How does a nanobody hold a site that is oily and charged at once? The target, a carrier domain-containing protein from Streptosporangiaceae, presents leucine-rich helices beside an acidic loop. Covering nonpolar groups is favorable, but taking water from a charge is costly unless a new partner replaces it.

Target sequence: MTTTTTSGLRMRLAELASAASEQEVGVDEILAAPDSLSALGVTSLALLRLLDAVESEFQVYVDLEENPSLMDNIDDLAAYITESSPEPV

Starting nanobody: QVQLVETGGGLVQPGGSLRLSCTASGFTIEDKLATWYRQAPGKQRELVAVIEPDGITKNYTDSVRGRFTISRDNTKNMVYLQMNSLKPEDTAVYYCNVNRLRSWGQGTQVTVSS

Numbering runs sequentially along each chain, without an antibody scheme. Every structure and binding effect here is a model's plausible estimate, and none has been measured. Each candidate mutates the running best, initially the starting nanobody, and is compared with it.

## Glycine at 33

What does L33G do in CDR1, the first binding loop? Predicted binding is far weaker. Leu33 rests against the target's Met71, whereas the glycine candidate cannot be placed reliably. Removing the side chain probably takes away nonpolar support and may loosen the loop.

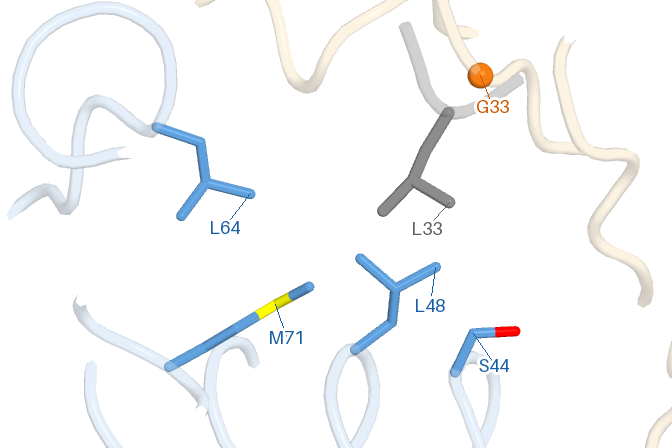
L33G near target Ser44, Leu48, Leu64 and Met71, with the old side chain gray, the new orange and the target blue. These views use one predicted model apiece and draw its polar contacts as dashes; the text goes by what most predictions agree on, which may be fewer bonds.

## Serine and aspartate

How does T35S in CDR1 fare with N99D in CDR3? The pair ranks lower. Either residue at 35 only grazes the target's Leu48. Asn99 hydrogen-bonds to the target's Glu65, while aspartate loses that bond and brings a like charge. Repulsion is a plausible cause, though neither mutation is isolated.

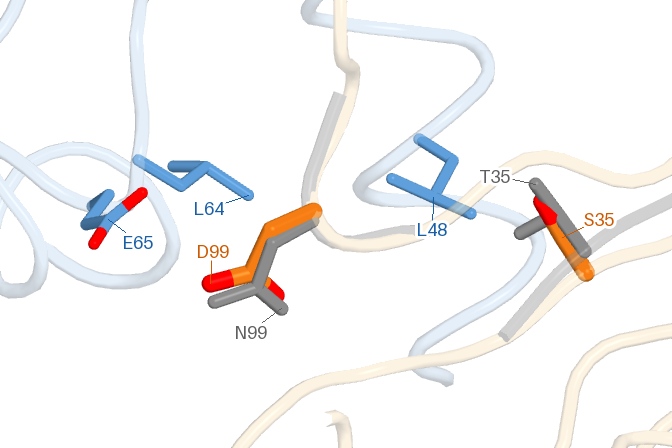
N99D and T35S with target Leu48, Leu64 and Glu65.

## Isoleucine and tyrosine

What follows from T35I with V50Y in CDR2? The candidate is predicted to bind far worse, and its position is uncertain. Val50 packs against the target's Leu45 and Leu48, and Thr35 skims Leu48 too. Enlarging both may overcrowd this patch.

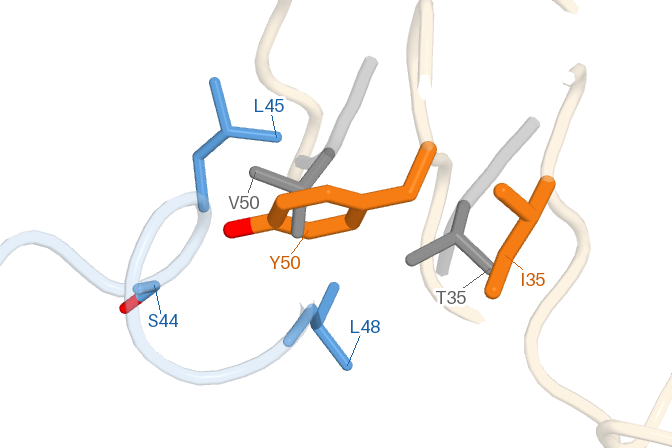
V50Y and T35I with target Ser44, Leu45 and Leu48.

## A shorter acid

Does E52D in CDR2 matter? Predicted binding is essentially unchanged. The shorter side chain stops packing against the target's Ser44 but keeps the hydrogen bond to it, suggesting that the bond is the useful part.

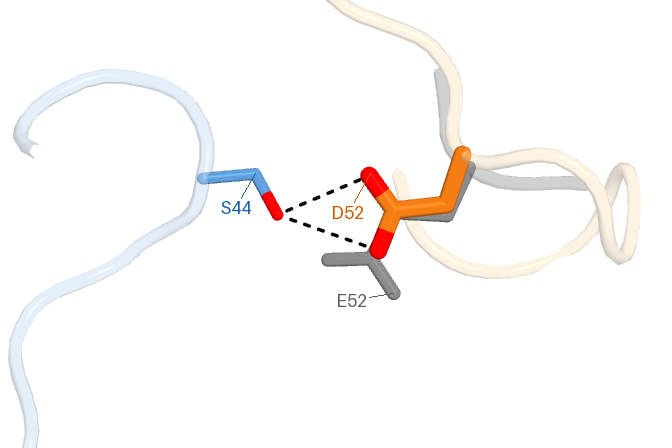
E52D with target Ser44.

## Two conservative mutations

What about V50I with R102K in CDR3? The pair ranks lower, with no dependable placement. Beforehand, Val50 meets the target's Leu45 and Leu48, and Arg102 lies against its Tyr61. Isoleucine adds a carbon and lysine lacks arginine's flat tip, so either could disturb the fit.

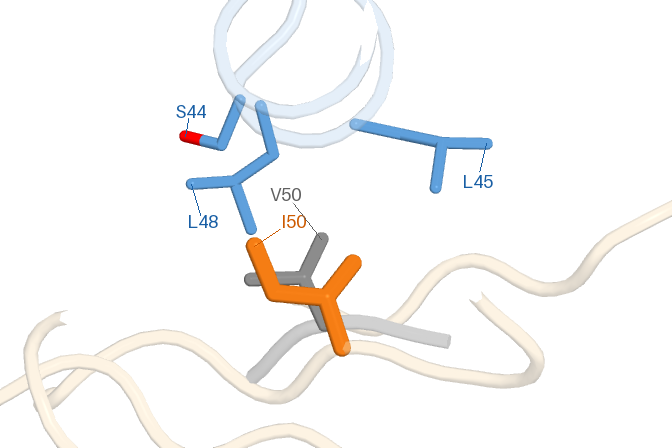
V50I with target Ser44, Leu45 and Leu48.

## Tyrosine at 99

How do N99Y and L101I affect CDR3? Predicted binding is weaker. Tyr99 packs on the target's Leu64 and Glu65 without asparagine's hydrogen bond, while position 101 still just brushes Tyr61. The binder's Lys32 loses its salt bridge to Glu65, and its Glu52 stops packing on Ser44. The bulky ring may shift the fit, but it is not tested alone.

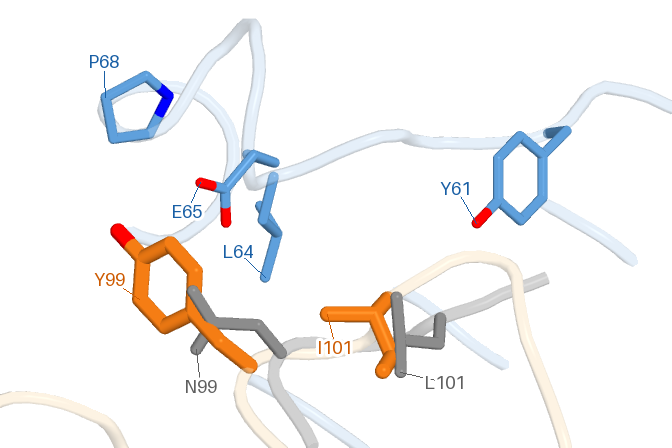
N99Y and L101I with target Tyr61, Leu64, Glu65 and Pro68.

## Glutamine at 102

What happens when E52D accompanies R102Q? The candidate ranks about level. The binder's Asp52 again bonds to Ser44, and Gln102 keeps the packing on the target's Tyr61 while losing a backbone hydrogen bond. The charge at 102 seems dispensable at this stage.

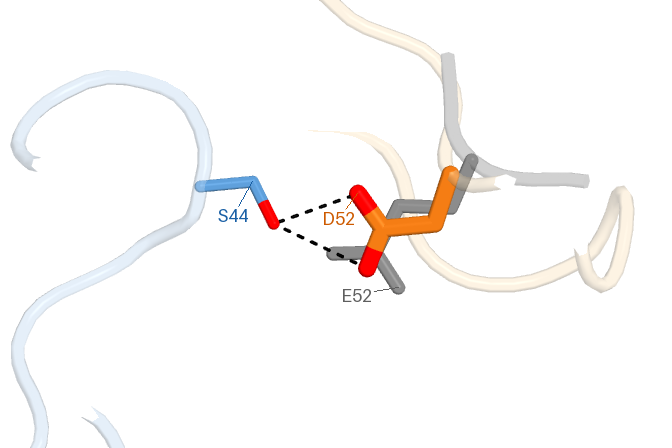
E52D with target Ser44.

## Glycine at 31

What does D31G change in CDR1? Predicted binding holds steady. Neither residue makes lasting contact with the target. A backbone hydrogen bond appears between the binder's Asn99 and the target's Leu64, without evident benefit.

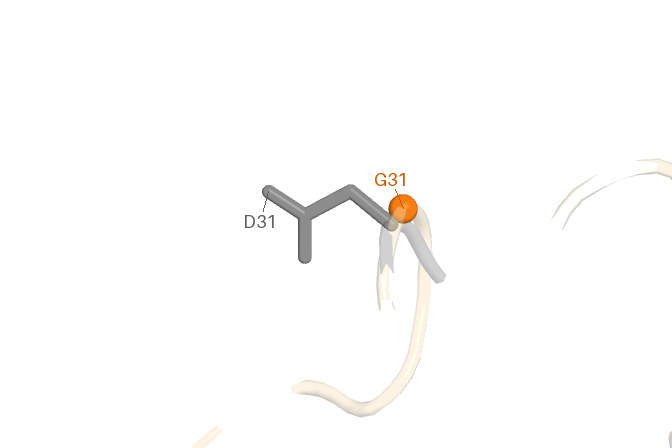
D31G, with no target residue close enough to draw.

## Phenylalanine at 33

How does L33F compare? It is predicted to bind better and becomes the running best. Leucine reaches only the target's Met71, whereas the ring also packs on Ser44 and Leu64. The binder's Asn59 gains a hydrogen bond to Ser44 as well. A broad nonpolar side chain seems to cover this surface more fully.

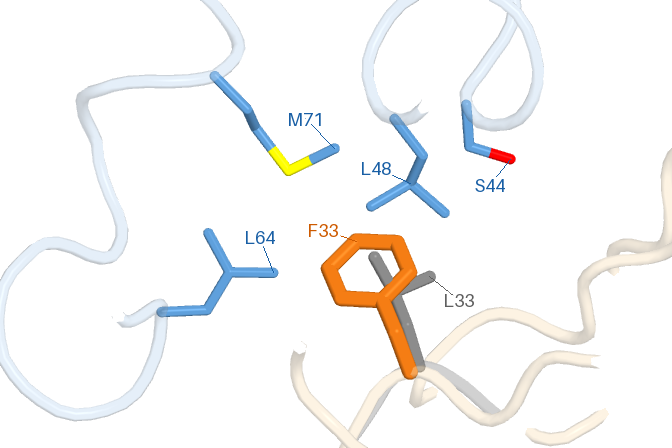
L33F with target Ser44, Leu48, Leu64 and Met71.

## Valine at 99

What is the effect of N99V? It ranks lower. Asn99 now packs on the target's Leu64 as well as bonding to Glu65, but valine only grazes Leu64. The binder's Phe33 loses that leucine too, and Arg100 and Arg102 each lose a hydrogen bond. Valine's branching next to the backbone may distort CDR3.

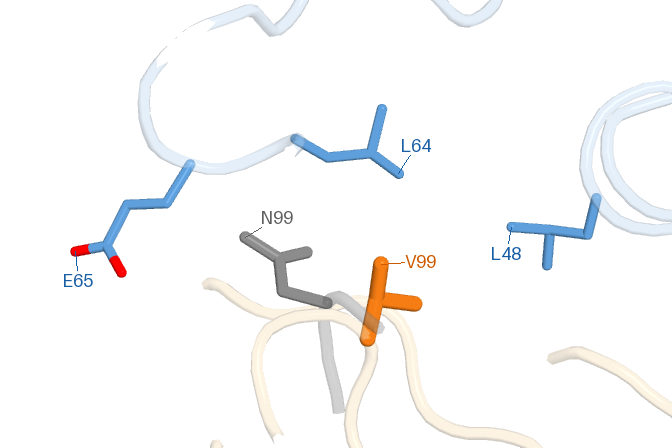
N99V with target Leu48, Leu64 and Glu65.

## Glycine and arginine

What comes of N59G in CDR2 with L101R in CDR3? Predicted binding is stronger, and both carry forward. Gly59 gives up contacts with the target's Thr43 and Ser44. Where Leu101 hardly meets Tyr61, arginine bonds to it through the backbone and forms a salt bridge with the target's Glu65.

Nearby, the binder's Arg102 trades its backbone bond to Tyr61 for one to Asp63 and pairs with Glu66. Arg100 gains packing on Tyr61, though it and Phe33 lose Leu64. Charge matching along the acidic loop is a likely explanation, but the two mutations share the result.

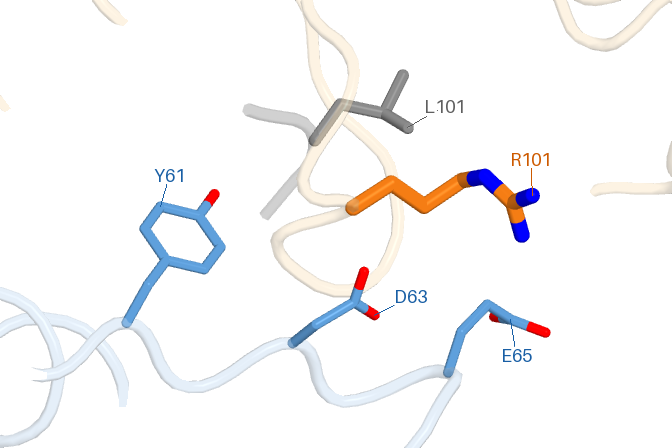
L101R with target Tyr61, Asp63 and Glu65.

## Tyrosine at 97

What does N97Y do at the base of CDR3? The candidate is predicted to bind worse. Asn97 lightly touches the target's Tyr61, and tyrosine makes no lasting contact. The damage looks indirect: the binder's Arg100 stops packing on Tyr61, and Arg102 loses its bonds to Asp63 and Glu66.

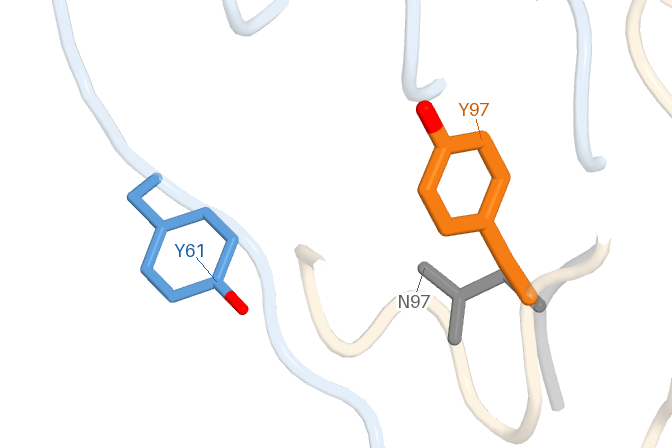
N97Y with target Tyr61.

## Isoleucine and tryptophan

How does R100I fare with R102W in CDR3? The pair ranks far lower. Arg100 packs on the target's Leu48, Leu51 and Tyr61, forms salt bridges with its Asp52 and Glu55, and hydrogen-bonds to Tyr61 and Val62. Isoleucine keeps none of this, and Trp102 retains only Tyr61.

The binder's Arg101 turns to those two acids, while Lys32 and Asn99 lose contacts with the target's loop. The rearrangement suggests that the acids attract a positive partner but that charge alone is insufficient.

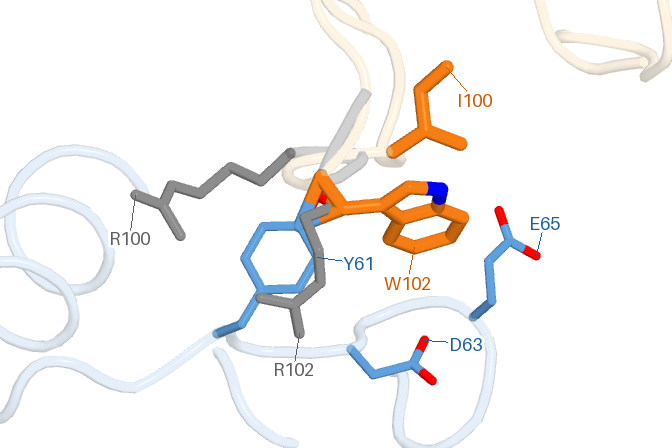
R100I and R102W with target Tyr61, Asp63 and Glu65, the old binder laid onto the new pose.

## Glycine at 100

What about R100G alone? Predicted binding is far weaker, and the model finds no convincing arrangement. Glycine offers neither a long chain for the target's leucines nor a charge for its Asp52 and Glu55. This single mutation points to Arg100 as an anchor.

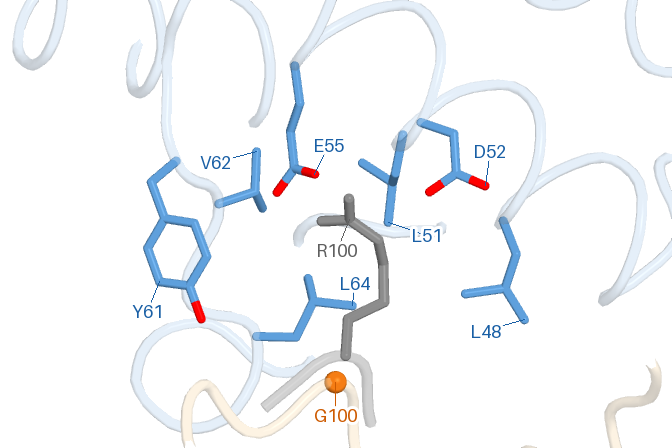
R100G with target Leu48, Leu51, Asp52, Glu55, Tyr61, Val62 and Leu64.

## Isoleucine at 33

Does F33I make a difference? It ranks about the same, and phenylalanine stays. Isoleucine keeps the target's Met71 but loses Ser44, while the binder's Arg100 gains a hydrogen bond to Leu51's backbone. In this background, a sizable nonpolar group seems enough without a ring.

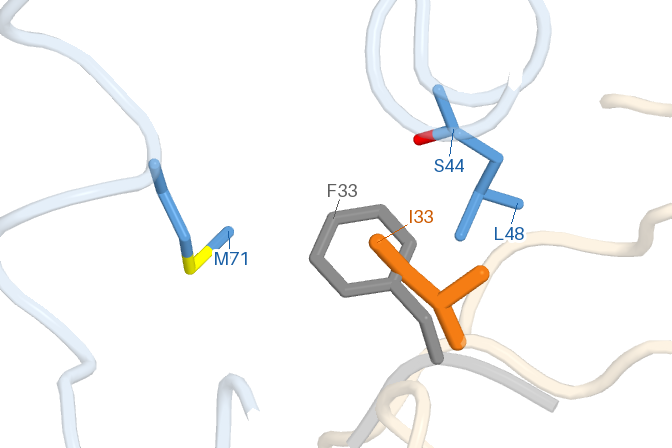
F33I with target Ser44, Leu48 and Met71.

## Tyrosine at 101

How does R101Y fare? It is predicted to bind worse. The backbone bond to the target's Tyr61 survives, but the packing and salt bridge with Glu65 disappear. As leucine also lacks them, this supports a role for positive charge here.

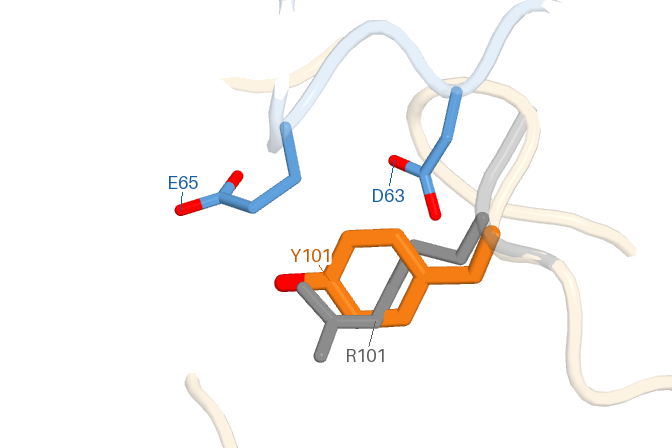
R101Y with target Asp63 and Glu65.

## Asparagine and tyrosine

What results from V50N with R100Y? The candidate ranks far lower and has no trustworthy pose. Asparagine makes a polar group of the valine facing the target's Leu45 and Leu48, and tyrosine cannot reproduce Arg100's salt bridges. Losing the arginine could be enough, so V50N's share is unknown.

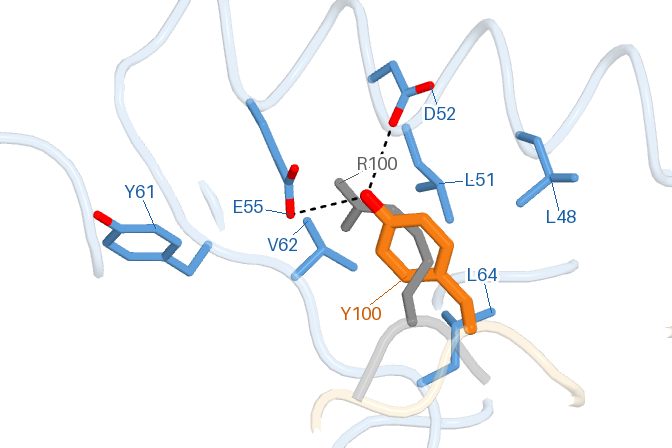
R100Y with target Leu48, Leu51, Asp52, Glu55, Tyr61, Val62 and Leu64.

## Aspartate and leucine

What does E52D do alongside N99L? Predicted binding is stronger, and both join the running best. The binder's Asp52 keeps its bond to Ser44. Leu99 preserves the backbone bond and packing with the target's Leu64, and packs on Glu65 in place of a hydrogen bond.

Elsewhere, the binder's Thr35 settles onto Leu48, but its Lys32 loses Glu65, its Leu47 loses Leu45, and its Arg65 nears the target's like-charged Arg49. E52D was neutral earlier, so leucine is the likelier contributor, though it is never isolated. It may fit where valine branches too early and tyrosine is too large.

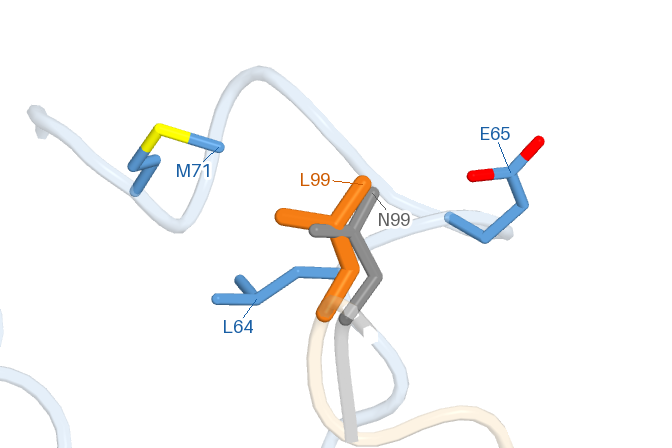
N99L with target Leu64, Glu65 and Met71.

## What the target wants

The best design carries L33F, E52D, N59G, N99L and L101R. It ranks far above the start, with a confidently predicted interface.

Final nanobody: QVQLVETGGGLVQPGGSLRLSCTASGFTIEDKFATWYRQAPGKQRELVAVIDPDGITKGYTDSVRGRFTISRDNTKNMVYLQMNSLKPEDTAVYYCNVLRRRSWGQGTQVTVSS

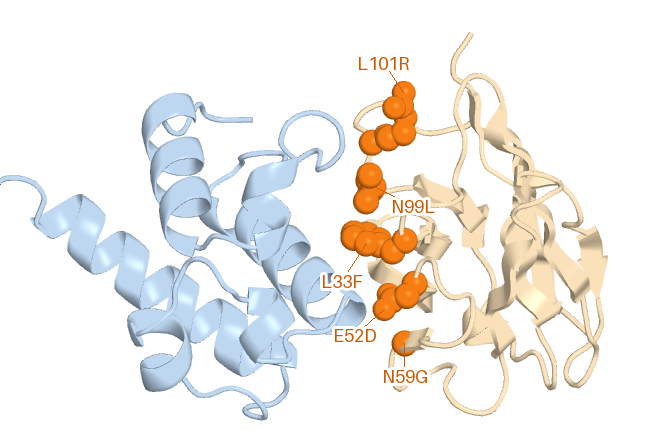
The final complex, target pale blue and binder pale orange, with side chains that differ from the start as orange spheres.

The predictions favor arginine at binder position 100, reaching past the target's leucines to its Asp52 and Glu55. They also favor arginine at 101 beside the acidic loop, although its salt bridge is absent from the final model. Arg102 pairs with the target's Glu66, and CDR3's backbone bonds along Tyr61, Asp63 and Leu64.

Over the nonpolar patch, they favor phenylalanine or isoleucine at binder position 33 and leucine at 99. Val50 is worth keeping against the target's Leu45 and Leu48, though its replacements all come paired with other mutations. Either acid at binder position 52 serves Ser44, and the framework's Tyr37 bonds to the target's Asp52.

They disfavor glycine at 33, any tested replacement of Arg100, tyrosine at 97 or 101, and valine at 99. On weaker evidence from paired mutations, they also discourage aspartate or tyrosine at 99 and added bulk at 35 and 50 together.